# Antibody variants against a PemK-like protein

The target is a PemK-like protein from Alphaproteobacteria: MAIREHPAQGTILVCDFDSSFKVPEMVKSRCVVVLSPKISGRPGLCTVVCLSTTDPDPVMSYHCRLDIDPPLPKPWMSSGVWVKGDMLYTVGFHRLNLLRLGKDRVGKRLYRWDTLAADQMQEVNACVLNGLGLGRLTRHL

The starting Fv, numbered sequentially along each chain: VH: QVQLVQSGAEVKKPGASVKVSCKASGYTEKDKVFHWVRQAPGQGLEWMGYIEAKDGYAKYNEKFKGKATMTSDTSASTAYMELSSLRSDDTAVYYCARTLLVFVDMQYWGQGTTVTVSS VL: DIVMTQSPSTLSASVGDRVTITCKASQSVNYYLAWYQQKPGKAPKLLISDADYLESGVPSRFSGSGSGTEFTLTISSLQPDDFATYFCQQYNSLPLTFGQGTKLEIK

Co-folded model of the target and the binder:
Amino acid sequence: MAIREHPAQGTILVCDFDSSFKVPEMVKSRCVVVLSPKISGRPGLCTVVCLSTTDPDPVMSYHCRLDIDPPLPKPWMSSGVWVKGDMLYTVGFHRLNLLRLGKDRVGKRLYRWDTLAADQMQEVNACVLNGLGLGRLTRHL
Amino acid sequence: QVQLVQSGAEVKKPGASVKVSCKASGYTEKDKVFHWVRQAPGQGLEWMGYIEAKDGYAKYNEKFKGKATMTSDTSASTAYMELSSLRSDDTAVYYCARTLLVFVDMQYWGQGTTVTVSS
Amino acid sequence: DIVMTQSPSTLSASVGDRVTITCKASQSVNYYLAWYQQKPGKAPKLLISDADYLESGVPSRFSGSGSGTEFTLTISSLQPDDFATYFCQQYNSLPLTFGQGTKLEIK
């Protein structure tokens, strides 16, 4: 359930933003994308960017839309999602869970392990850089 | 080099509709967004919206919601914009532009399509 | 919506002059500001991106500066080819918005 090893960059996970988080911070369980690589000497931590199924208003340079295939499962039930490039979190593995996809023919639980495509990660990285005020670096992506 | 070729000039009567096309050549997988920009005679540039070529997701400037409909045909590398219920104040040059990302400068522009609405 | 306001609306100048065109945003657009040149009957041509990045193939007499809400385009020594209309454009938020334009005319 909770991750035990650092996943690859671009993995979609579920982050538990419990009662320690309050609006306007991210709250509840939300899908996230892994941004950080595994860093030697830094065990049990992962930097992620939040996803939302709610259209931002206004849409800002730190937002980007992804087409997720296969679609996100219940409760999100969406193929189109927004990356919130201004919402970065470094969290412990205990907050991060693999995304459940259902069960196979023999009832074994399936999980999403694949990463976003390279061109999708370029979009994620661009909106994160914009969220950090580093948008001038996006021409180098 | 990316080249955008738009459909030819159109003369329409009020109440009609028009569909403008924008075909990209030299396309790479990096060029994913078509923008549409209007320029009325003697006026400045107005952004109308964008469409993502891959899945047809479109986002409109609220000013043109209900007036413009954007579609794309990925197999033909072509974006379309249809204007409905034309009025004389829809007379303008309509440009397409193509970008990798939504929030970047517009380097590649079509030649423009003149739409004239007169009775 | 972010309103982009250019000044002056029309500018008369001679070959060899230094000119400055100003663009003001109604709220911060950070560095997400482009400058375009447009000649009659032609599509806009990108000159400067990210407020001050000179695009490939654009003459070095063009320069941009500014951040946040106030930006300038400078042409250090006007050439005959520079007589055109100039637009700024923000790309920090939707809707994307252009300035109203500055027409640069020969004196």

All structures and changes in binding described here come from computation, and none has been measured.

## Trial 1: VL D52Y/L94F

The starting Fv is the first reference. Its VL Asp52 forms a salt bridge with target Arg136, while VL Leu94 rests against target Val59 and shares a backbone hydrogen bond with it. Both become aromatic.

Predicted binding is greatly reduced, and no reliable pose emerges. The lost charge or the added bulk could be responsible, but the two swaps cannot be separated.

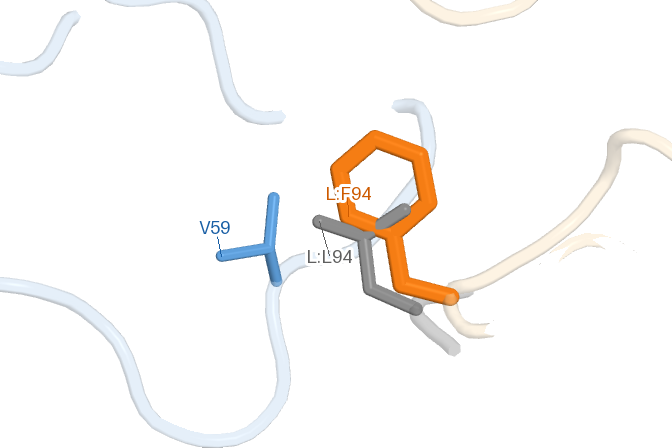
VL L94F beside target Val59, with the old side chain gray, the new one orange and the target blue. Here and below, any dashes link polar atoms that lie close in one sampled model; the text counts only contacts that most of the models share.

## Trial 2: VH Y57I

VH Tyr57 lies against target Arg65 and Trp82. Isoleucine replaces its ring with a branched hydrocarbon.

This swap is predicted to destabilize the complex severely. The variant cannot be placed with confidence, but the result suggests that hydrophobicity alone is not enough here.

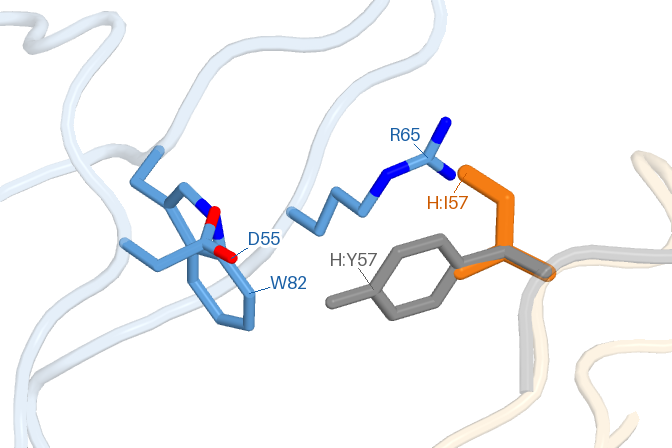
VH Y57I laid onto the reference pose, with target Asp55, Arg65 and Trp82.

## Trial 3: VH D55S / VL N92R

VH Asp55, which becomes serine, pairs with target Arg65 but also sits near the negative target Asp67. VL Asn92, which becomes arginine, hydrogen-bonds to target Ser61.

The pair outperforms the start in silico and becomes the reference. VH Ser55 only grazes Arg65 and Asp67. VL Arg92 keeps the backbone bond to Ser61 and leans on target Met60 and Tyr62. Either relieved repulsion or added surface contact could explain the gain, although VH Glu52 now lies close to Asp67.

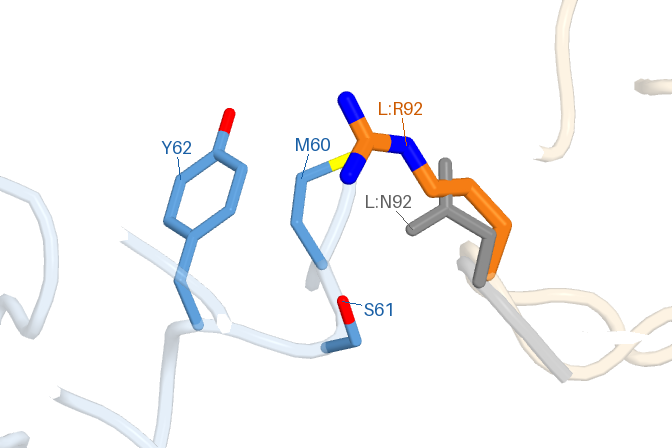
VL N92R with target Met60, Ser61 and Tyr62.

## Trial 4: VH E52S

Serine replaces VH Glu52, which bridges to target Arg65 while facing the like charge of target Asp67.

Computed binding goes up, making this the reference. VH Ser52 has no lasting target contact, but others appear: VH Lys54 pairs with target Asp119, VH Ser55 hydrogen-bonds to Asp67, and VH Leu101 reaches target Ala126. Removing the acid may let the loop settle more comfortably beside Asp67.

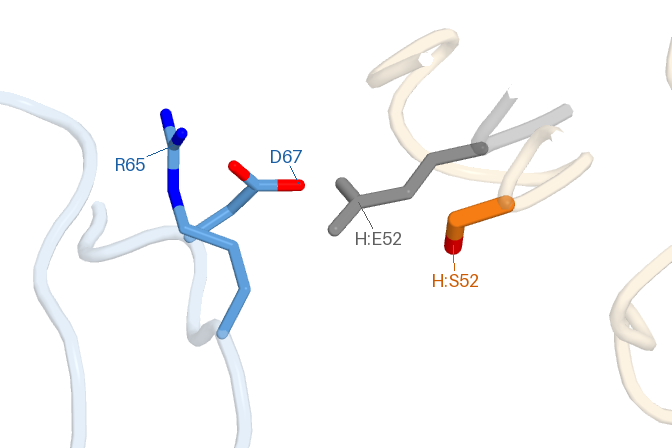
VH E52S near target Arg65 and Asp67.

## Trial 5: VL Y53L

VL Tyr53, resting on target Arg139, is swapped for leucine.

Predicted binding is essentially unchanged, so the reference keeps tyrosine. Leucine covers the same arginine, which also gains a salt bridge from VH Asp105. The ring seems dispensable here.

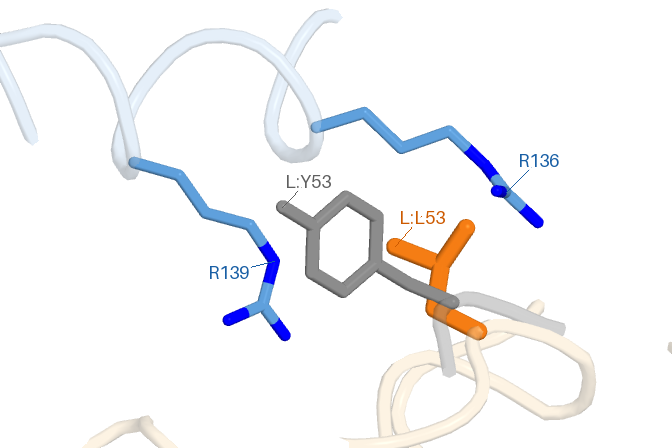
VL Y53L with target Arg136 and Arg139.

## Trial 6: VH S55R / VL L94I

Arginine replaces VH Ser55, the hydrogen-bond partner of target Asp67. Isoleucine replaces VL Leu94 against target Val59.

The variant underperforms in silico and is dropped. VL Ile94 retains leucine's contacts, while VH Arg55 touches Asp67 without forming a salt bridge. VL Ser49 gains a hydrogen bond to target Arg139, and VL Tyr32 loses touch with target Gly135. Trading a compact hydrogen bond for bulk may be the cost, though neither swap is tested alone.

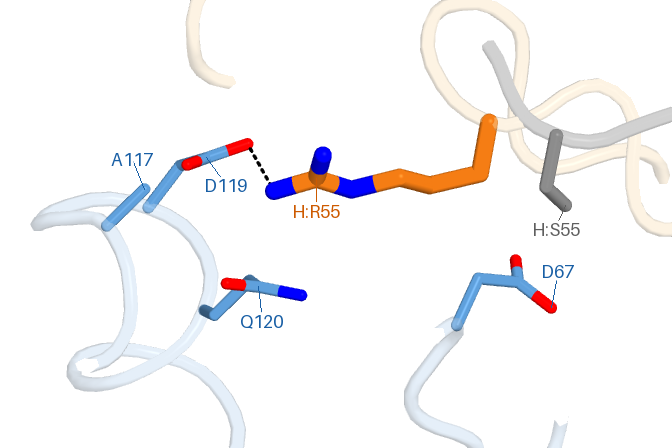
VH S55R with target Asp67, Ala117, Asp119 and Gln120.

## Trial 7: VH Y57Q

Polar, flexible glutamine takes the place of VH Tyr57 against target Arg65 and Trp82.

Computed binding goes down sharply. Glutamine merely brushes Arg65 and target Asp67, leaving Trp82 behind, and VH Ser55 loses its bond to Asp67. A broad, flat ring probably covers the arginine and tryptophan together in a way an amide cannot.

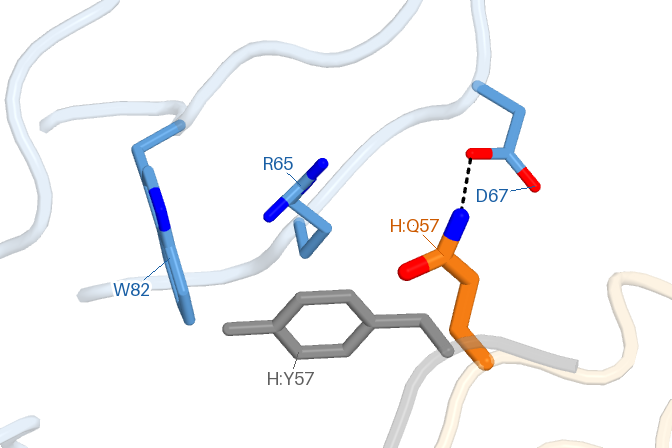
VH Y57Q with target Arg65, Asp67 and Trp82.

## Trial 8: VH Y57L/F103W

VH Tyr57, on target Arg65 and Trp82, becomes leucine. VH Phe103, lying along target Val59, Met60 and Ser61, becomes tryptophan.

In silico, the combination underperforms by a wide margin. VH Trp103 keeps its neighbors and adds a hydrogen bond to the backbone of target His63. VH Leu57 reaches only Arg65, and the bond from VH Ser55 to target Asp67 disappears. The single swaps at position 57 make the missing tyrosine the likelier cause, leaving tryptophan's own effect unknown.

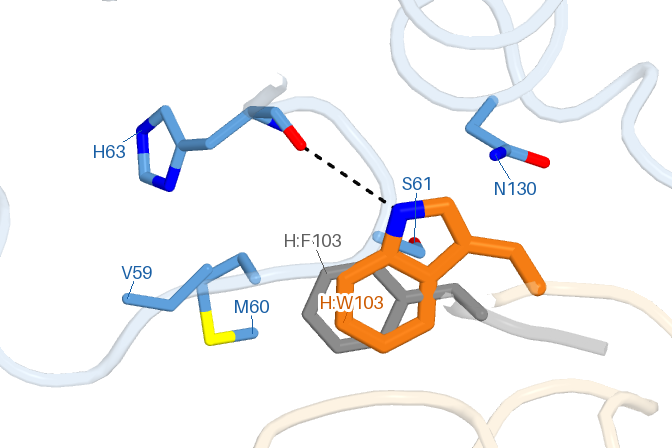
VH F103W with target Val59, Met60, Ser61, His63 and Asn130.

## Trial 9: VH S52E/L101R

VH Ser52, which has no regular target partner, returns to glutamate. VH Leu101, touching target Glu123 and Ala126, becomes arginine.

Together the swaps are predicted to stabilize the complex, and both enter the reference. VH Arg101 preserves leucine's contacts and adds a salt bridge to Glu123. VH Glu52 again pairs with target Arg65 near target Asp67. VH Lys59 gains a bridge to target Asp55, while the VH Lys54 and Ser55 bonds from trial 4 are lost.

This design differs from the trial 3 reference only by L101R, so arginine earns the credit. Its long stem probably stands in for leucine while its tip complements the acid.

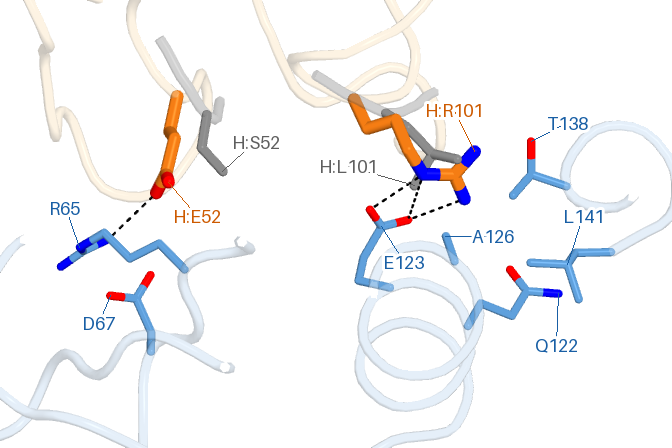
VH S52E/L101R with target Arg65, Asp67, Glu123 and Ala126 among the residues shown.

## Trial 10: VL D50W/Y53E

VL Asp50 contacts target Arg136 and forms a salt bridge with target Arg139, on which VL Tyr53 rests. They become tryptophan and glutamate, respectively.

Computed binding holds about level, and the reference stands. VL Trp50 lies against target Gly135 and Arg136, while VL Glu53 bridges both arginines. VH Ser55 gains a hydrogen bond to target Arg65, but VH Lys32 and Lys59 lose their salt bridges and VL Arg92 leaves target Met60. The relocated negative charge plausibly helps gains and losses cancel.

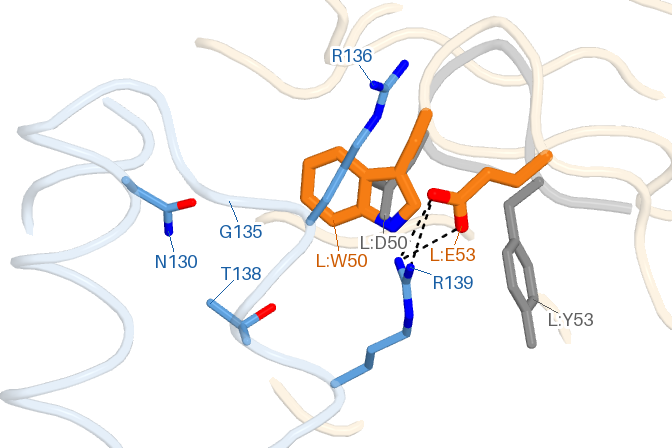
VL D50W/Y53E with target Asn130, Gly135, Arg136, Thr138 and Arg139.

## Trial 11: VL S93A

VL Ser93 touches target Met60, and alanine removes its hydroxyl.

The variant roughly matches the reference in silico and is not carried forward. Alanine touches Met60 too, suggesting that the hydroxyl adds little.

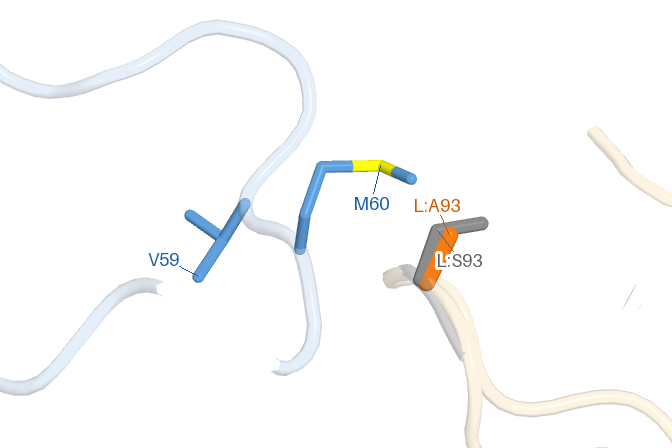
VL S93A beside target Val59 and Met60.

## Trial 12: VH Y57E / VL Y31E

Two tyrosines become glutamate. VH Tyr57 covers target Arg65 and Trp82. VL Tyr31 lies on target Gly135 and Arg136, hydrogen-bonding to the target backbone at Gly133 and Gly135.

Predicted binding is reduced. VH Glu57 bridges to Arg65 as VH Glu52 lets go, and VH Lys59 takes up contact with Trp82. VL Glu31 retains the Gly135 bond and Arg136 contact but loses Gly133. Complementary charge apparently fails to repay the lost ring surface, though each swap's share is unclear.

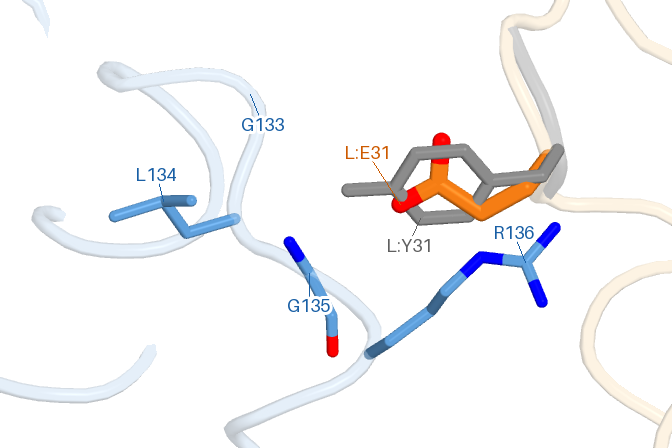
VL Y31E with target Gly133, Leu134, Gly135 and Arg136.

## Trial 13: VH Y57R / VL D50E

Arginine replaces VH Tyr57 beside target Arg65 and Trp82. VL Asp50, which engages target Arg136 and Arg139, lengthens to glutamate.

The pair is predicted to destabilize the complex greatly. VL Glu50 reproduces aspartate's contacts. VH Arg57 pairs with target Asp67, but leaves Trp82 and brings positive charge against Arg65, while VH Glu52 and Lys59 lose their salt bridges. That pattern points toward position 57 without isolating it.

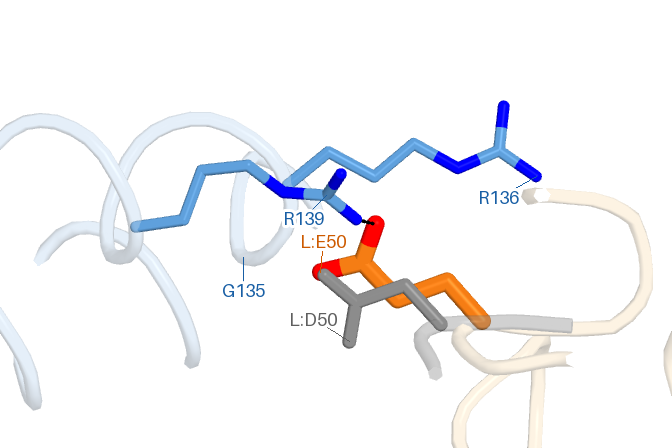
VL D50E with target Gly135, Arg136 and Arg139.

## Trial 14: VH K32R / VL E55Q

VH Lys32, paired with target Asp119, becomes arginine. VL Glu55, with no persistent target contact, becomes glutamine.

There is no appreciable change in predicted binding, and neither swap is kept. VH Arg32 pairs with target Glu123 instead, and VL Gln55 remains unengaged. One salt bridge seems to substitute for another.

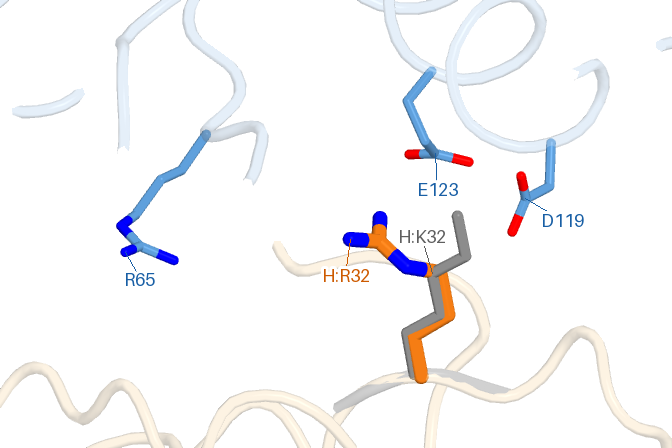
VH K32R with target Arg65, Asp119 and Glu123.

## Trial 15: VL R92N

VL Arg92 leans on target Met60 and Tyr62 and shares a backbone bond with target Ser61. Here it reverts to asparagine.

Computed binding stays about the same, and the reference retains arginine. Asparagine keeps the backbone bond and trades the other contacts for a further hydrogen bond to Ser61. This suggests that VH D55S drove the gain in trial 3, although the background now includes VH Arg101.

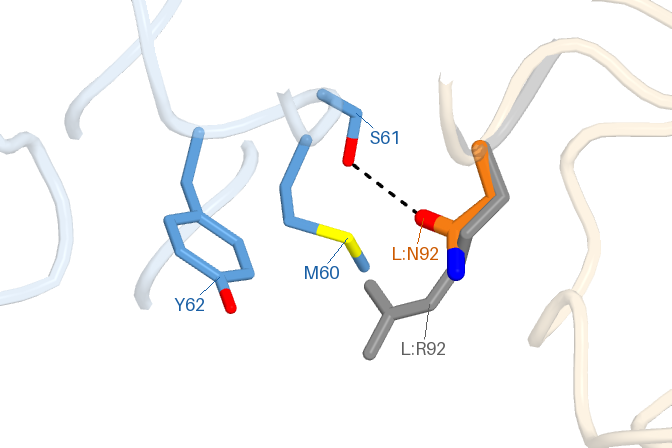
VL R92N with target Met60, Ser61 and Tyr62.

## The design with VH D55S/L101R and VL N92R

The trial 9 design is the best overall, with a confidently modelled interface and predicted binding far above that of the start.

Its sequence: VH: QVQLVQSGAEVKKPGASVKVSCKASGYTEKDKVFHWVRQAPGQGLEWMGYIEAKSGYAKYNEKFKGKATMTSDTSASTAYMELSSLRSDDTAVYYCARTLRVFVDMQYWGQGTTVTVSS VL: DIVMTQSPSTLSASVGDRVTITCKASQSVNYYLAWYQQKPGKAPKLLISDADYLESGVPSRFSGSGSGTEFTLTISSLQPDDFATYFCQQYRSLPLTFGQGTKLEIK

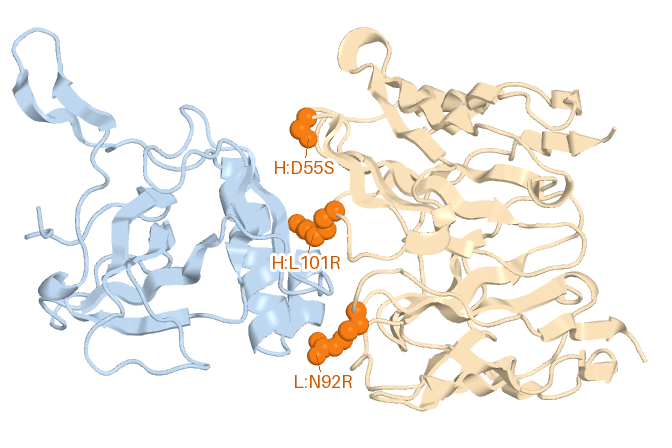
The whole final complex, with the target pale blue, the binder pale orange and side chains that differ from the start as orange spheres.

## What this target wants from a binder

The predictions most clearly favor tyrosine at VH 57, spanning target Arg65 and Trp82. Every variant lacking it underperforms, though no other aromatic is tried. They also favor arginine at VH 101 against target Glu123, and probably a small, neutral residue at VH 55 beside target Asp67. Serine beats glutamate at VH 52 alongside VH Leu101, but is untested with Arg101.

Elsewhere, the modelled interface rests on VH Phe103 and VL Leu94 at the target loop around Val59, VL Tyr31 and Tyr32 around target Gly135, and VL acids facing target Arg136 and Arg139. Their individual contributions are not isolated. VH 32 and VL 53, 92 and 93 tolerate the alternatives tried.

The predictions argue against aliphatic, amide or charged replacements at VH 57 and, more tentatively, against either charge at VH 55 or aromatics at VL 52 and 94 together. They favor a salt bridge most when it preserves existing surface contact and has no like charge next door.